# A Helical Minibinder for a Defluviimonas Ester Cyclase

Our starting design is a 73-residue minibinder that lays its first and third helices against the target, an ester cyclase from Defluviimonas. All structures and binding effects here come from computation, not measurement.

Starting design: GMTPAEKKMRRIIERFAKILFEGLLIENPGMSEEEAEEIIKRAYERFEEEGLQKLEVFPAAYALYEIVKEFAQ

Target: MTDTQLTDLVARFETAVNGHDAALATDLFSPGFVDHAPWPGHTPDAAGFTAGLAEMTEAFPDFRVEVLQTVAQGNMVTWRFAVSGSQLGSFMGAPATGKTFNIEAVDILRIEDGRIAEHWGVMDSATMMEQLGL

A model of the two together, with the target as the first chain:
């Protein structure tokens, strides 16, 4: 990947997720996209990602991401990013508290024609649970 | 005995179960505390029987919540 392609991918990811925009989020992915780390209860594809984003948006209307660091080799991209939100809705059966979280996550992505073809990822969900008082 | 990681997961999920108990009472105003406690107990027992404590934190918490929803209906 070129530096321009990587910068474009990052901008598209942040715009789609931070805009909470299902159409833009769908456009991040190649037609055969496979998610190896889908949000719990969701399908391992683009539809599952956008459904998970909608679910997170209901719980955390201010949900946002910020890419902090990228590493690329060939068509593989790894990025470290911040994730934040305020629990203004119900989350996994837990009533809204107004508490905030701010954690880090890492994605590993395989890129095909400027789109995400595969995703692996981890997030610091234990810290998120603690910050939210869960 | 349990490893440090297993003890940490247990503490996280037990705390979350208490929050789900409160969530049941809020979402079901006619439900008694005894009814909510029984639902949480049954859900936690099934959670452990299925080995779901071996999952990562969010999948585990989500799985417990899904069992609680099932038993609340």
């Amino acid at each position: 990947m070129t530096d321009t392609q990587l910068t474009d991918l990052v901008a598209r990811f942040e715009t789609a997720v931070n805009g909470h925009d299902a159409a833009l989020a769908t456009d991040l992915f190649s037609p055969g996209f496979v998610d190896h780390a889908p949000w719990p209860g969701h399908t391992p594809d683009a539809a599952g990602f956008t459904a998970g984003l909608a679910e997170m948006t209901e719980a955390f209307p201010d949900f946002r991401v910020e890419v902090l660091q990228t590493v690329a080799q060939g068509n593989m991209v790894t990025w470290r990013f911040a994730v934040s939100g305020s629990q203004l809705g119900s989350f996994m059966g837990a009533p809204a508290t107004g508490k905030t979280f701010n954690i880090e996550a890492v994605d590993i992505l395989r890129i095909e024609d400027g789109r995400i073809a595969e995703h692996w990822g981890v997030m610091d969900s234990a810290t998120m649970m603690e910050q939210l008082g869960l | 005995g349990m490893t440090p990681a297993e003890k940490k997961m247990r503490r996280i999920i037990e705390r979350f179960a208490k929050i789900l108990f409160e969530g049941l009472l809020i979402e079901n105003p006619g439900m008694s505390e005894e009814e909510a406690e029984e639902i949480i107990k049954r859900a936690y027992e099934r959670f452990e029987e299925e080995g779901l404590q071996k999952l990562e934190v969010f999948p585990a918490a989500y799985a417990l919540y899904e069992i609680v929803k099932e038993f609340a209906q």

On binder helix 1, Ile12 and Phe16 meet target Met129, while Arg15, Ile19, Leu20 and Ile26 follow the target loops at Gly133–Leu134 and Gly93–Pro95. On helix 3, Val57 and Phe58 sit by target Ser125, Pro59 and Tyr62 by target Pro40, and Ala61 and Tyr65 by target Met92. Each candidate mutates the binder and is compared with the best design so far.

## Gly23Trp, Phe58Leu and Tyr62Phe

Would these mutations together tighten or loosen the grip on the target?

Prediction: Loosen it greatly. Originally, Gly23 grazes target Gly93 and Pro95, Phe58 covers a patch including target Trp39, Phe91 and Met129, and Tyr62 meets target Pro40, Gly41 and Met92. The candidate cannot be placed reliably, so contacts single out no culprit. We keep the starting design.

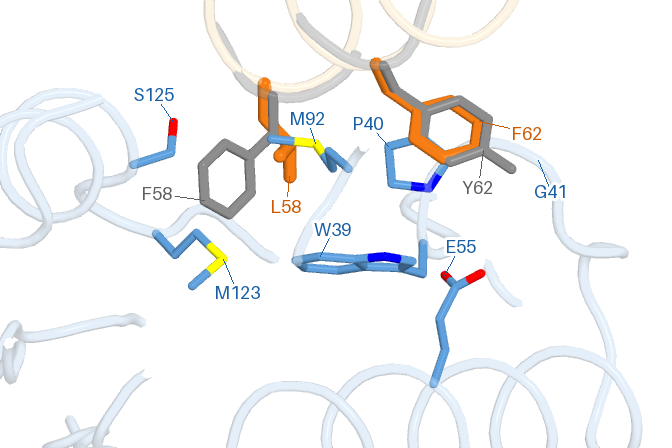
Phe58Leu and Tyr62Phe overlaid on the earlier pose, with old side chains gray, new ones orange and target residues, including Trp39, Pro40 and Met92, blue. Here and below, any dashes link polar atoms that lie close in one sampled model; only those that persist from model to model count as bonds in the text.

## Tyr62Phe

If you tried Tyr62Phe alone, what would you anticipate for binding?

Prediction: Essentially no change. Without its hydroxyl, the ring still rests on target Pro40 and Gly41, though it leaves Met92. The hydroxyl seems to add little. Tyr62 stays.

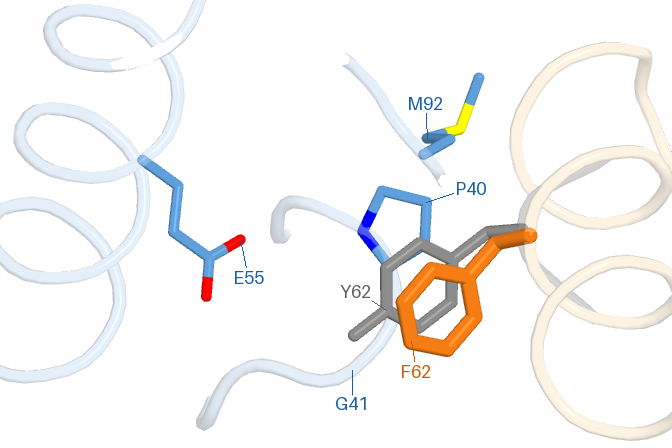
Tyr62Phe beside target Pro40, Gly41 and Met92.

## Lys18Arg, Val57Leu and Phe58Leu

A short answer, please: what is the expected effect of this trio?

Prediction: Enhanced binding. Leu57 keeps target Ser125 and Ala126 and extends to Met129. Leu58 retains only target Met92 and Ser125 from the broad phenylalanine footprint, and position 18 has no steady contact either way. No mutation earns the credit alone, but the ring at 58 appears dispensable. All three carry forward.

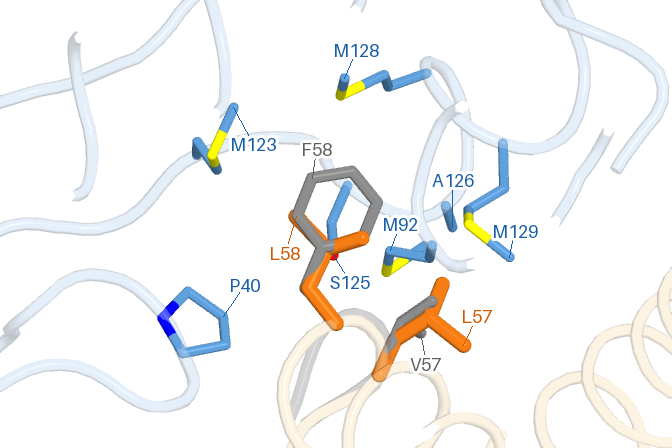
Phe58Leu and Val57Leu near target Met92, Ser125, Ala126 and Met129.

## Arg15Val, Leu20Thr and Ala61Leu

Does the grip tighten or loosen with these mutations?

Prediction: It loosens sharply. Beforehand, Arg15 lies against target Gly133 and Leu134, Leu20 against target Gly93, and Ala61 against target Met92. Afterward, no dependable arrangement emerges. Valine and threonine branch close to the backbone and may unsettle helix 1, though neither is tested alone. We keep none of them.

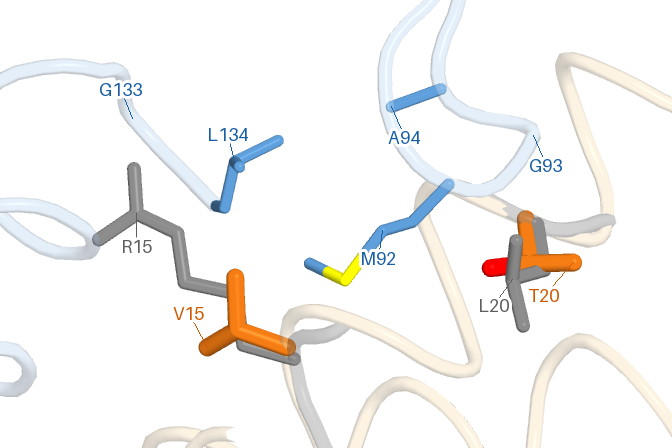
Arg15Val and Leu20Thr overlaid on the earlier pose, near target Gly93, Gly133 and Leu134.

## Pro59Asn

What outcome for binding would you anticipate from Pro59Asn in helix 3?

Prediction: A large improvement. Both residues touch target Pro40, but nearby binder Glu56 now forms a hydrogen bond to target Ser125. Perhaps asparagine lets the backbone adjust while still offering enough side chain to meet the target. Asn59 joins the best design so far.

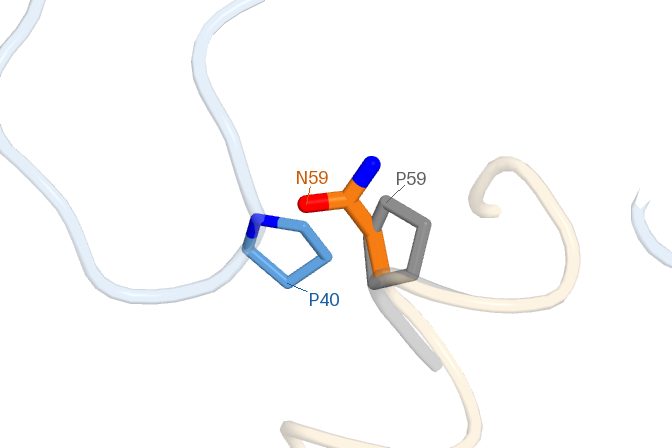
Pro59Asn beside target Pro40.

## Ile12Val, Ile26Ala and Asn59Ser

Briefly, how should these mutations affect binding?

Prediction: They should diminish it. Val12 keeps target Met129 but loses Ala126, Ala26 no longer reaches target Pro95, and Ser59 only brushes target Pro40. Each shorter side chain gives up some contact, so the cost may be shared. The candidate is set aside.

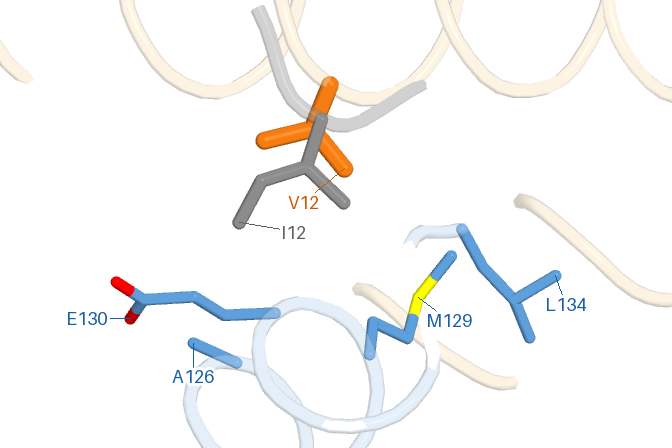
Ile12Val near target Ala126 and Met129.

## Lys8Arg

Would Lys8Arg, early in helix 1, tighten or loosen the grip?

Prediction: Tighten it. Lysine already forms a salt bridge with target Glu130. Arginine preserves it, adds a hydrogen bond to target Thr127 and leans on target Ala126. Its broad guanidinium group probably helps by serving neighboring partners at once. Arg8 carries forward.

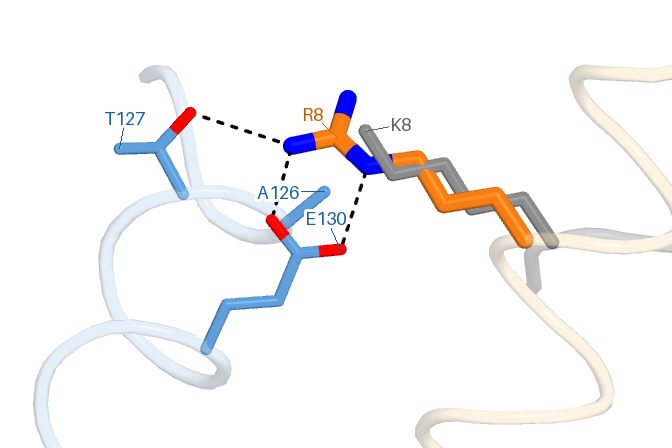
Lys8Arg with target Ala126, Thr127 and Glu130.

## Phe16Asp

If you tried Phe16Asp, what would you anticipate?

Prediction: A steep decline in binding. Phe16 nestles among target Met92, Ala94, Met129 and Leu134, whereas the aspartate candidate finds no convincing placement. Burying a charge among these nonpolar groups would likely strip away its water with nothing in return. Phe16 stays.

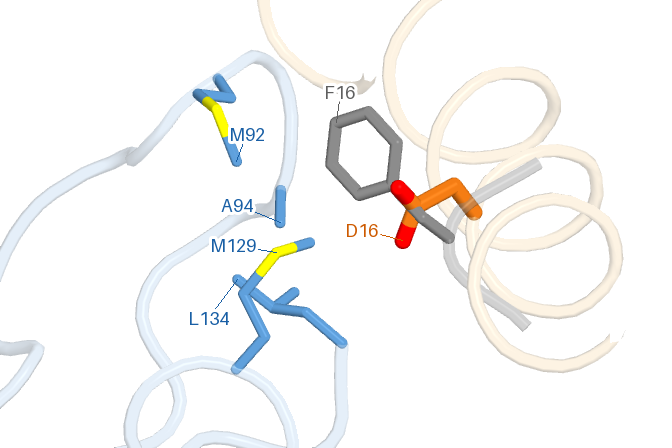
Phe16Asp among target Met92, Ala94, Met129 and Leu134.

## Met9Ala

What is the expected effect of Met9Ala?

Prediction: No real effect on binding. Methionine touches target Ala126 from helix 1, and alanine makes no lasting contact. That touch seems expendable, perhaps because binder Arg8 and Ile12 also meet the same residue. We retain Met9.

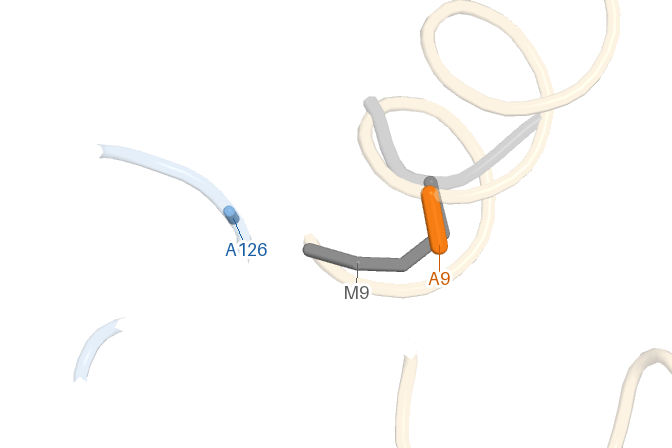
Met9Ala beside target Ala126.

## Asn59Tyr

Is the grip tighter or looser with Asn59Tyr?

Prediction: Neither, likely. Tyrosine maintains the contact with target Pro40 and adds a hydrogen bond to the backbone of target Pro38. A new hydrogen bond need not pay, since its partners must give up bonds to water. Asn59 remains.

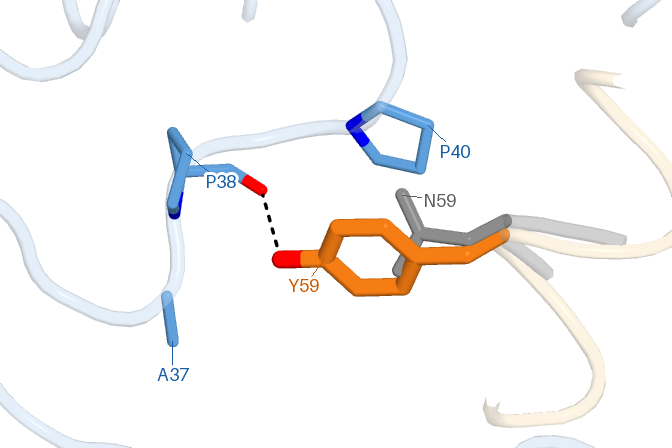
Asn59Tyr with target Ala37, Pro38 and Pro40.

## Ile19Ala, Ile40Val and Leu57Val

What would you anticipate from making these mutations together?

Prediction: An improvement in binding. Position 19 still touches target Ala94, position 40 on helix 2 stays off the interface, and Val57 keeps target Ser125 and Ala126 while releasing Met129. Elsewhere, binder Phe16 gains target Ala94 and binder Leu58 gains target Phe91, as binder Ala61 eases away from target Met92 and Met129. Smaller side chains may let the helices resettle, though their separate contributions are unknown. All three carry forward.

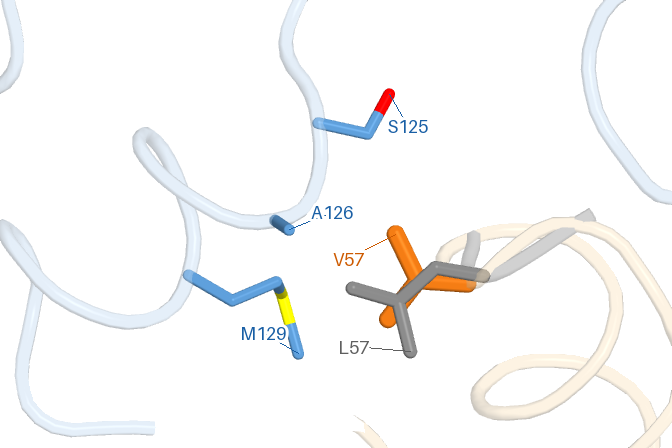
Leu57Val near target Ser125, Ala126 and Met129.

## Arg15His, Phe16Tyr and Gly23Tyr

Your short answer, please: what should this set do to binding?

Prediction: Diminish it. His15 keeps target Leu134 but loses arginine's hydrogen bond to the backbone of target Gly133. Tyr16 bonds to the backbone of target Met92 but leaves Ala94, and Tyr23 presses on target Gly93, which glycine only skims.

Binder Leu58 and Ala61 gain target Met92, yet binder Ala19, Leu20 and Ile26 all lose the target's Gly93–Pro95 loop. Added bulk may be lifting helix 1 away. The best design so far stands.

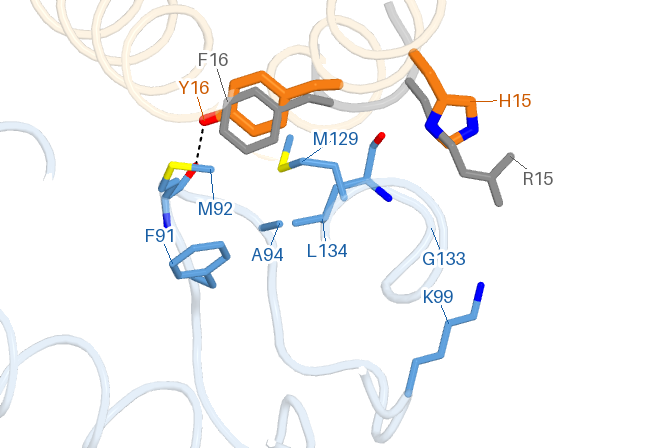
Phe16Tyr and Arg15His near target Met92, Ala94, Gly133 and Leu134.

## Ala61Leu

Would Ala61Leu alone tighten or loosen the grip?

Prediction: Probably neither. Alanine hardly reaches target Met92 and Met129, while leucine settles against Met129 without evident benefit. This shifts suspicion for the earlier steep loss toward its companions there, Arg15Val and Leu20Thr, although the surrounding design has changed. Ala61 stays.

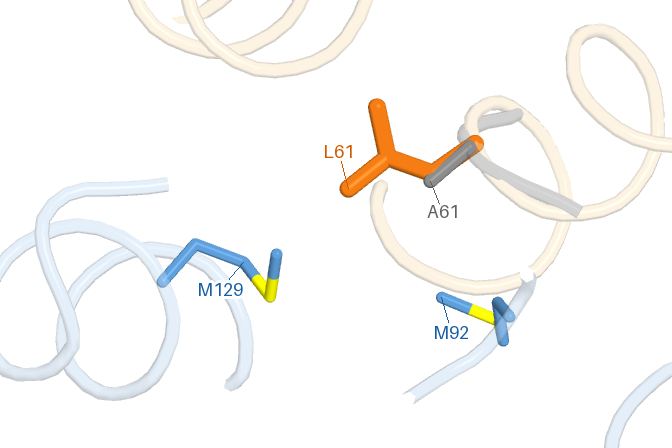
Ala61Leu beside target Met92 and Met129.

## Ala19Ser

Suppose you try Ala19Ser: what happens to binding?

Prediction: Essentially no change. Serine touches target Ala94 just as alanine does, and a hydrogen bond appears between the backbones of binder Phe16 and target Leu134. The site seems to tolerate a small polar group. We keep Ala19.

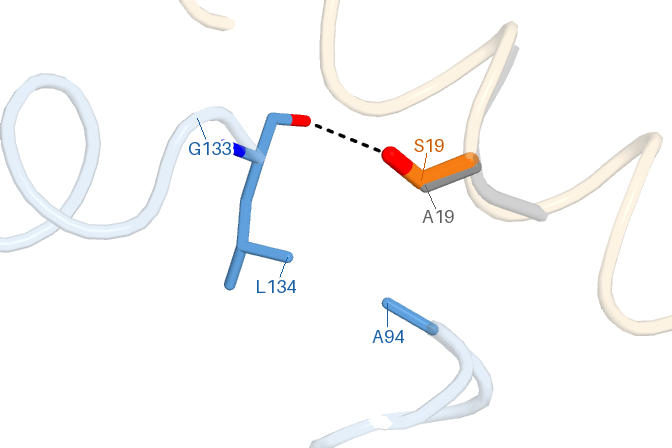
Ala19Ser near target Ala94, Gly133 and Leu134.

## Phe16Leu

In brief, what effect do you expect from Phe16Leu?

Prediction: Little or none on binding. Leucine only grazes target Met92, Ala94 and Leu134 and loses Met129. Binder Ile12 picks up target Leu134, while binder Leu58 loses target Phe91. These thinner contacts do not explain the even result, but comparison with aspartate suggests that nonpolar character matters more than the ring. Phe16 remains.

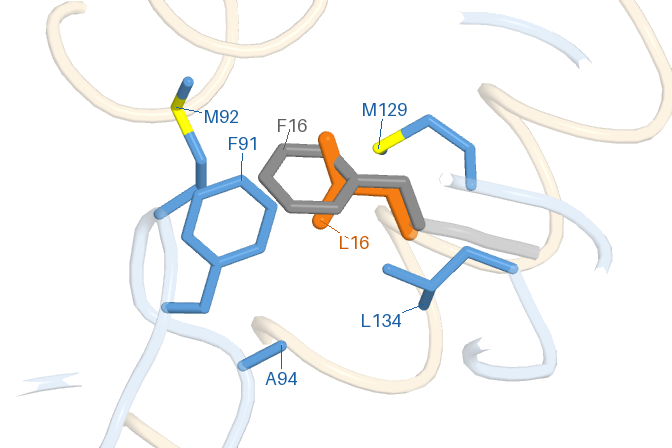
Phe16Leu among target Met92, Ala94, Met129 and Leu134.

## Ile12Phe

Does Ile12Phe tighten or loosen the hold?

Prediction: It loosens it. Isoleucine fits against target Ala126, Met129 and Glu130, whereas phenylalanine meets Met129 and Leu134. Binder Arg8 also loses target Ala126 and its hydrogen bond to target Thr127, and binder Phe16 loses target Ala94. The ring plausibly nudges its neighbors out of place. Ile12 stays.

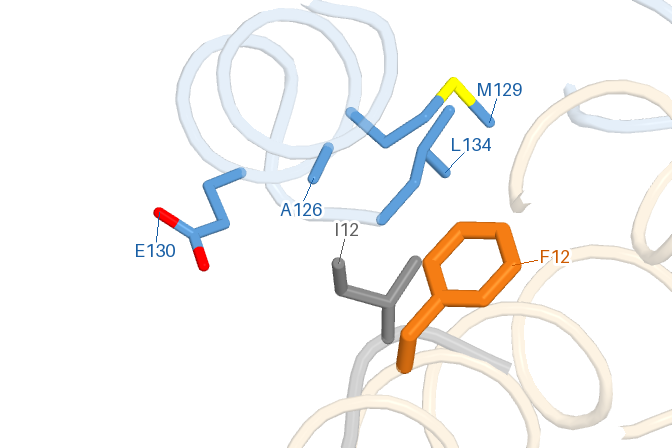
Ile12Phe with target Ala126, Met129, Glu130 and Leu134.

## Arg15Asn

What outcome would you anticipate with Arg15Asn?

Prediction: About the same binding. Asparagine stays against target Leu134 but gives up target Gly133, including the hydrogen bond to its backbone. That bond therefore looks optional, and its loss alone probably does not explain the decline of the His15 candidate. We retain Arg15.

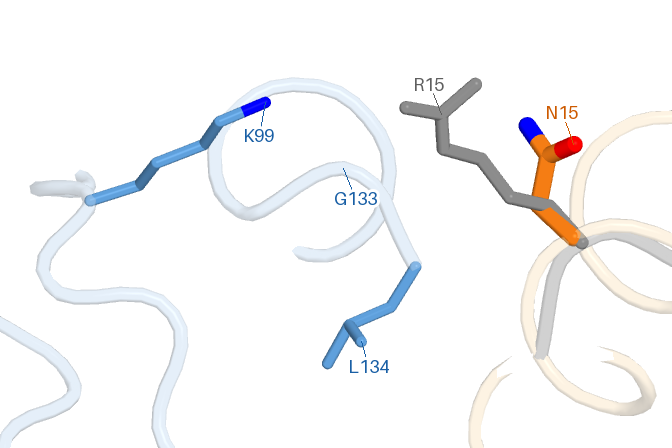
Arg15Asn near target Lys99, Gly133 and Leu134.

## Asn59Ala

A quick answer, if you would: what should Asn59Ala do to binding?

Prediction: Diminish it greatly. Asparagine rests on target Pro40, but with alanine the binder has no reliable position. Simply removing proline, then, seems insufficient to explain the earlier gain. Asparagine and tyrosine both offer reach and a polar group, though the contacts leave the size of this drop unexplained. Asn59 stays.

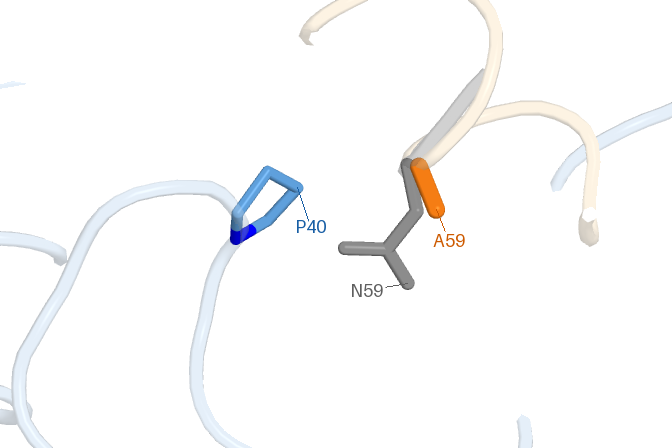
Asn59Ala overlaid on the earlier pose beside target Pro40.

## Leu20Ser, Glu56Ser and Tyr62Thr

Would this combination tighten or loosen the grip?

Prediction: Loosen it severely. Ser20 loses target Gly93, Ser56 loses the hydrogen bond to target Ser125, and Thr62 keeps target Pro40 and Met92 but not Gly41. Binder Phe16 and Leu58 also part from target Ala94 and Trp39, respectively. Shortening these side chains may weaken several supports at once, and we cannot apportion the damage. None is kept.

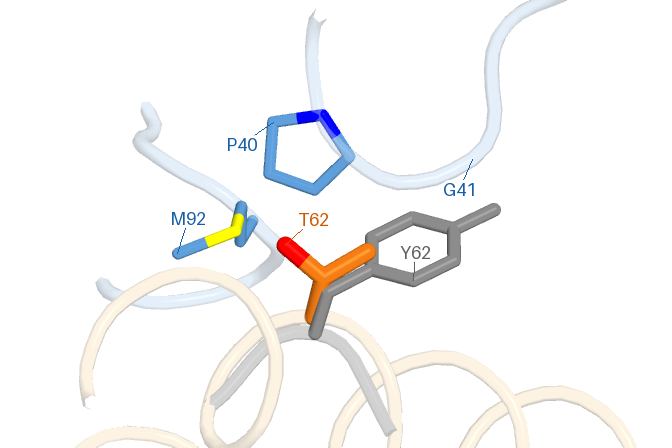
Tyr62Thr beside target Pro40, Gly41 and Met92.

## What does this target want from a binder?

The best design overall carries Lys8Arg, Lys18Arg, Ile19Ala, Ile40Val, Phe58Leu and Pro59Asn, with position 57 back at valine. It is predicted to bind far better than the start, and its interface is modelled with confidence.

Final design: GMTPAEKRMRRIIERFARALFEGLLIENPGMSEEEAEEIVKRAYERFEEEGLQKLEVLNAAYALYEIVKEFAQ

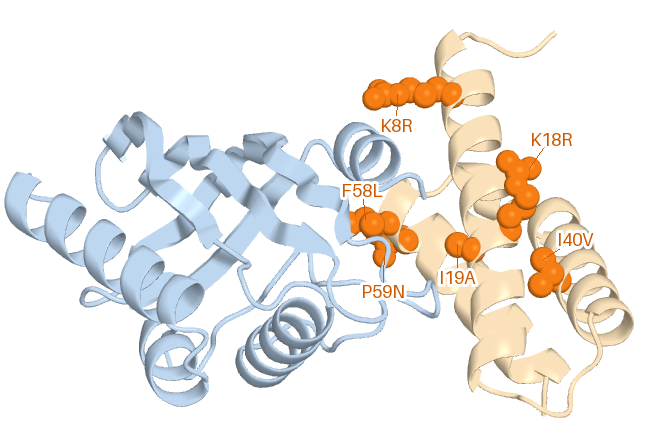
The final complex, with the target pale blue, the binder pale orange and side chains that differ from the start as orange spheres.

On binder helix 1, the predictions favor a nonpolar center against target Met129: isoleucine at 12, and phenylalanine or leucine at 16. Beside it, they prefer arginine to lysine at 8, facing target Thr127 and Glu130. A small residue suffices at 19, while Leu20 and Ile26 cover the target's Gly93–Pro95 loop, although neither is tested alone.

On helix 3, they favor asparagine or tyrosine at 59 against target Pro40, and either tyrosine or phenylalanine serves at 62. Val57, Leu58 and Tyr65 supply further packing, and Glu56 in the preceding loop bonds to target Ser125, but their individual worth is unresolved. Binder positions 9, 15 and 61 each tolerate the single mutation tried.

The predictions argue against aspartate at 16, phenylalanine at 12, and alanine or proline at 59. They also discourage shortening several side chains together where that pulls them off the target's surface.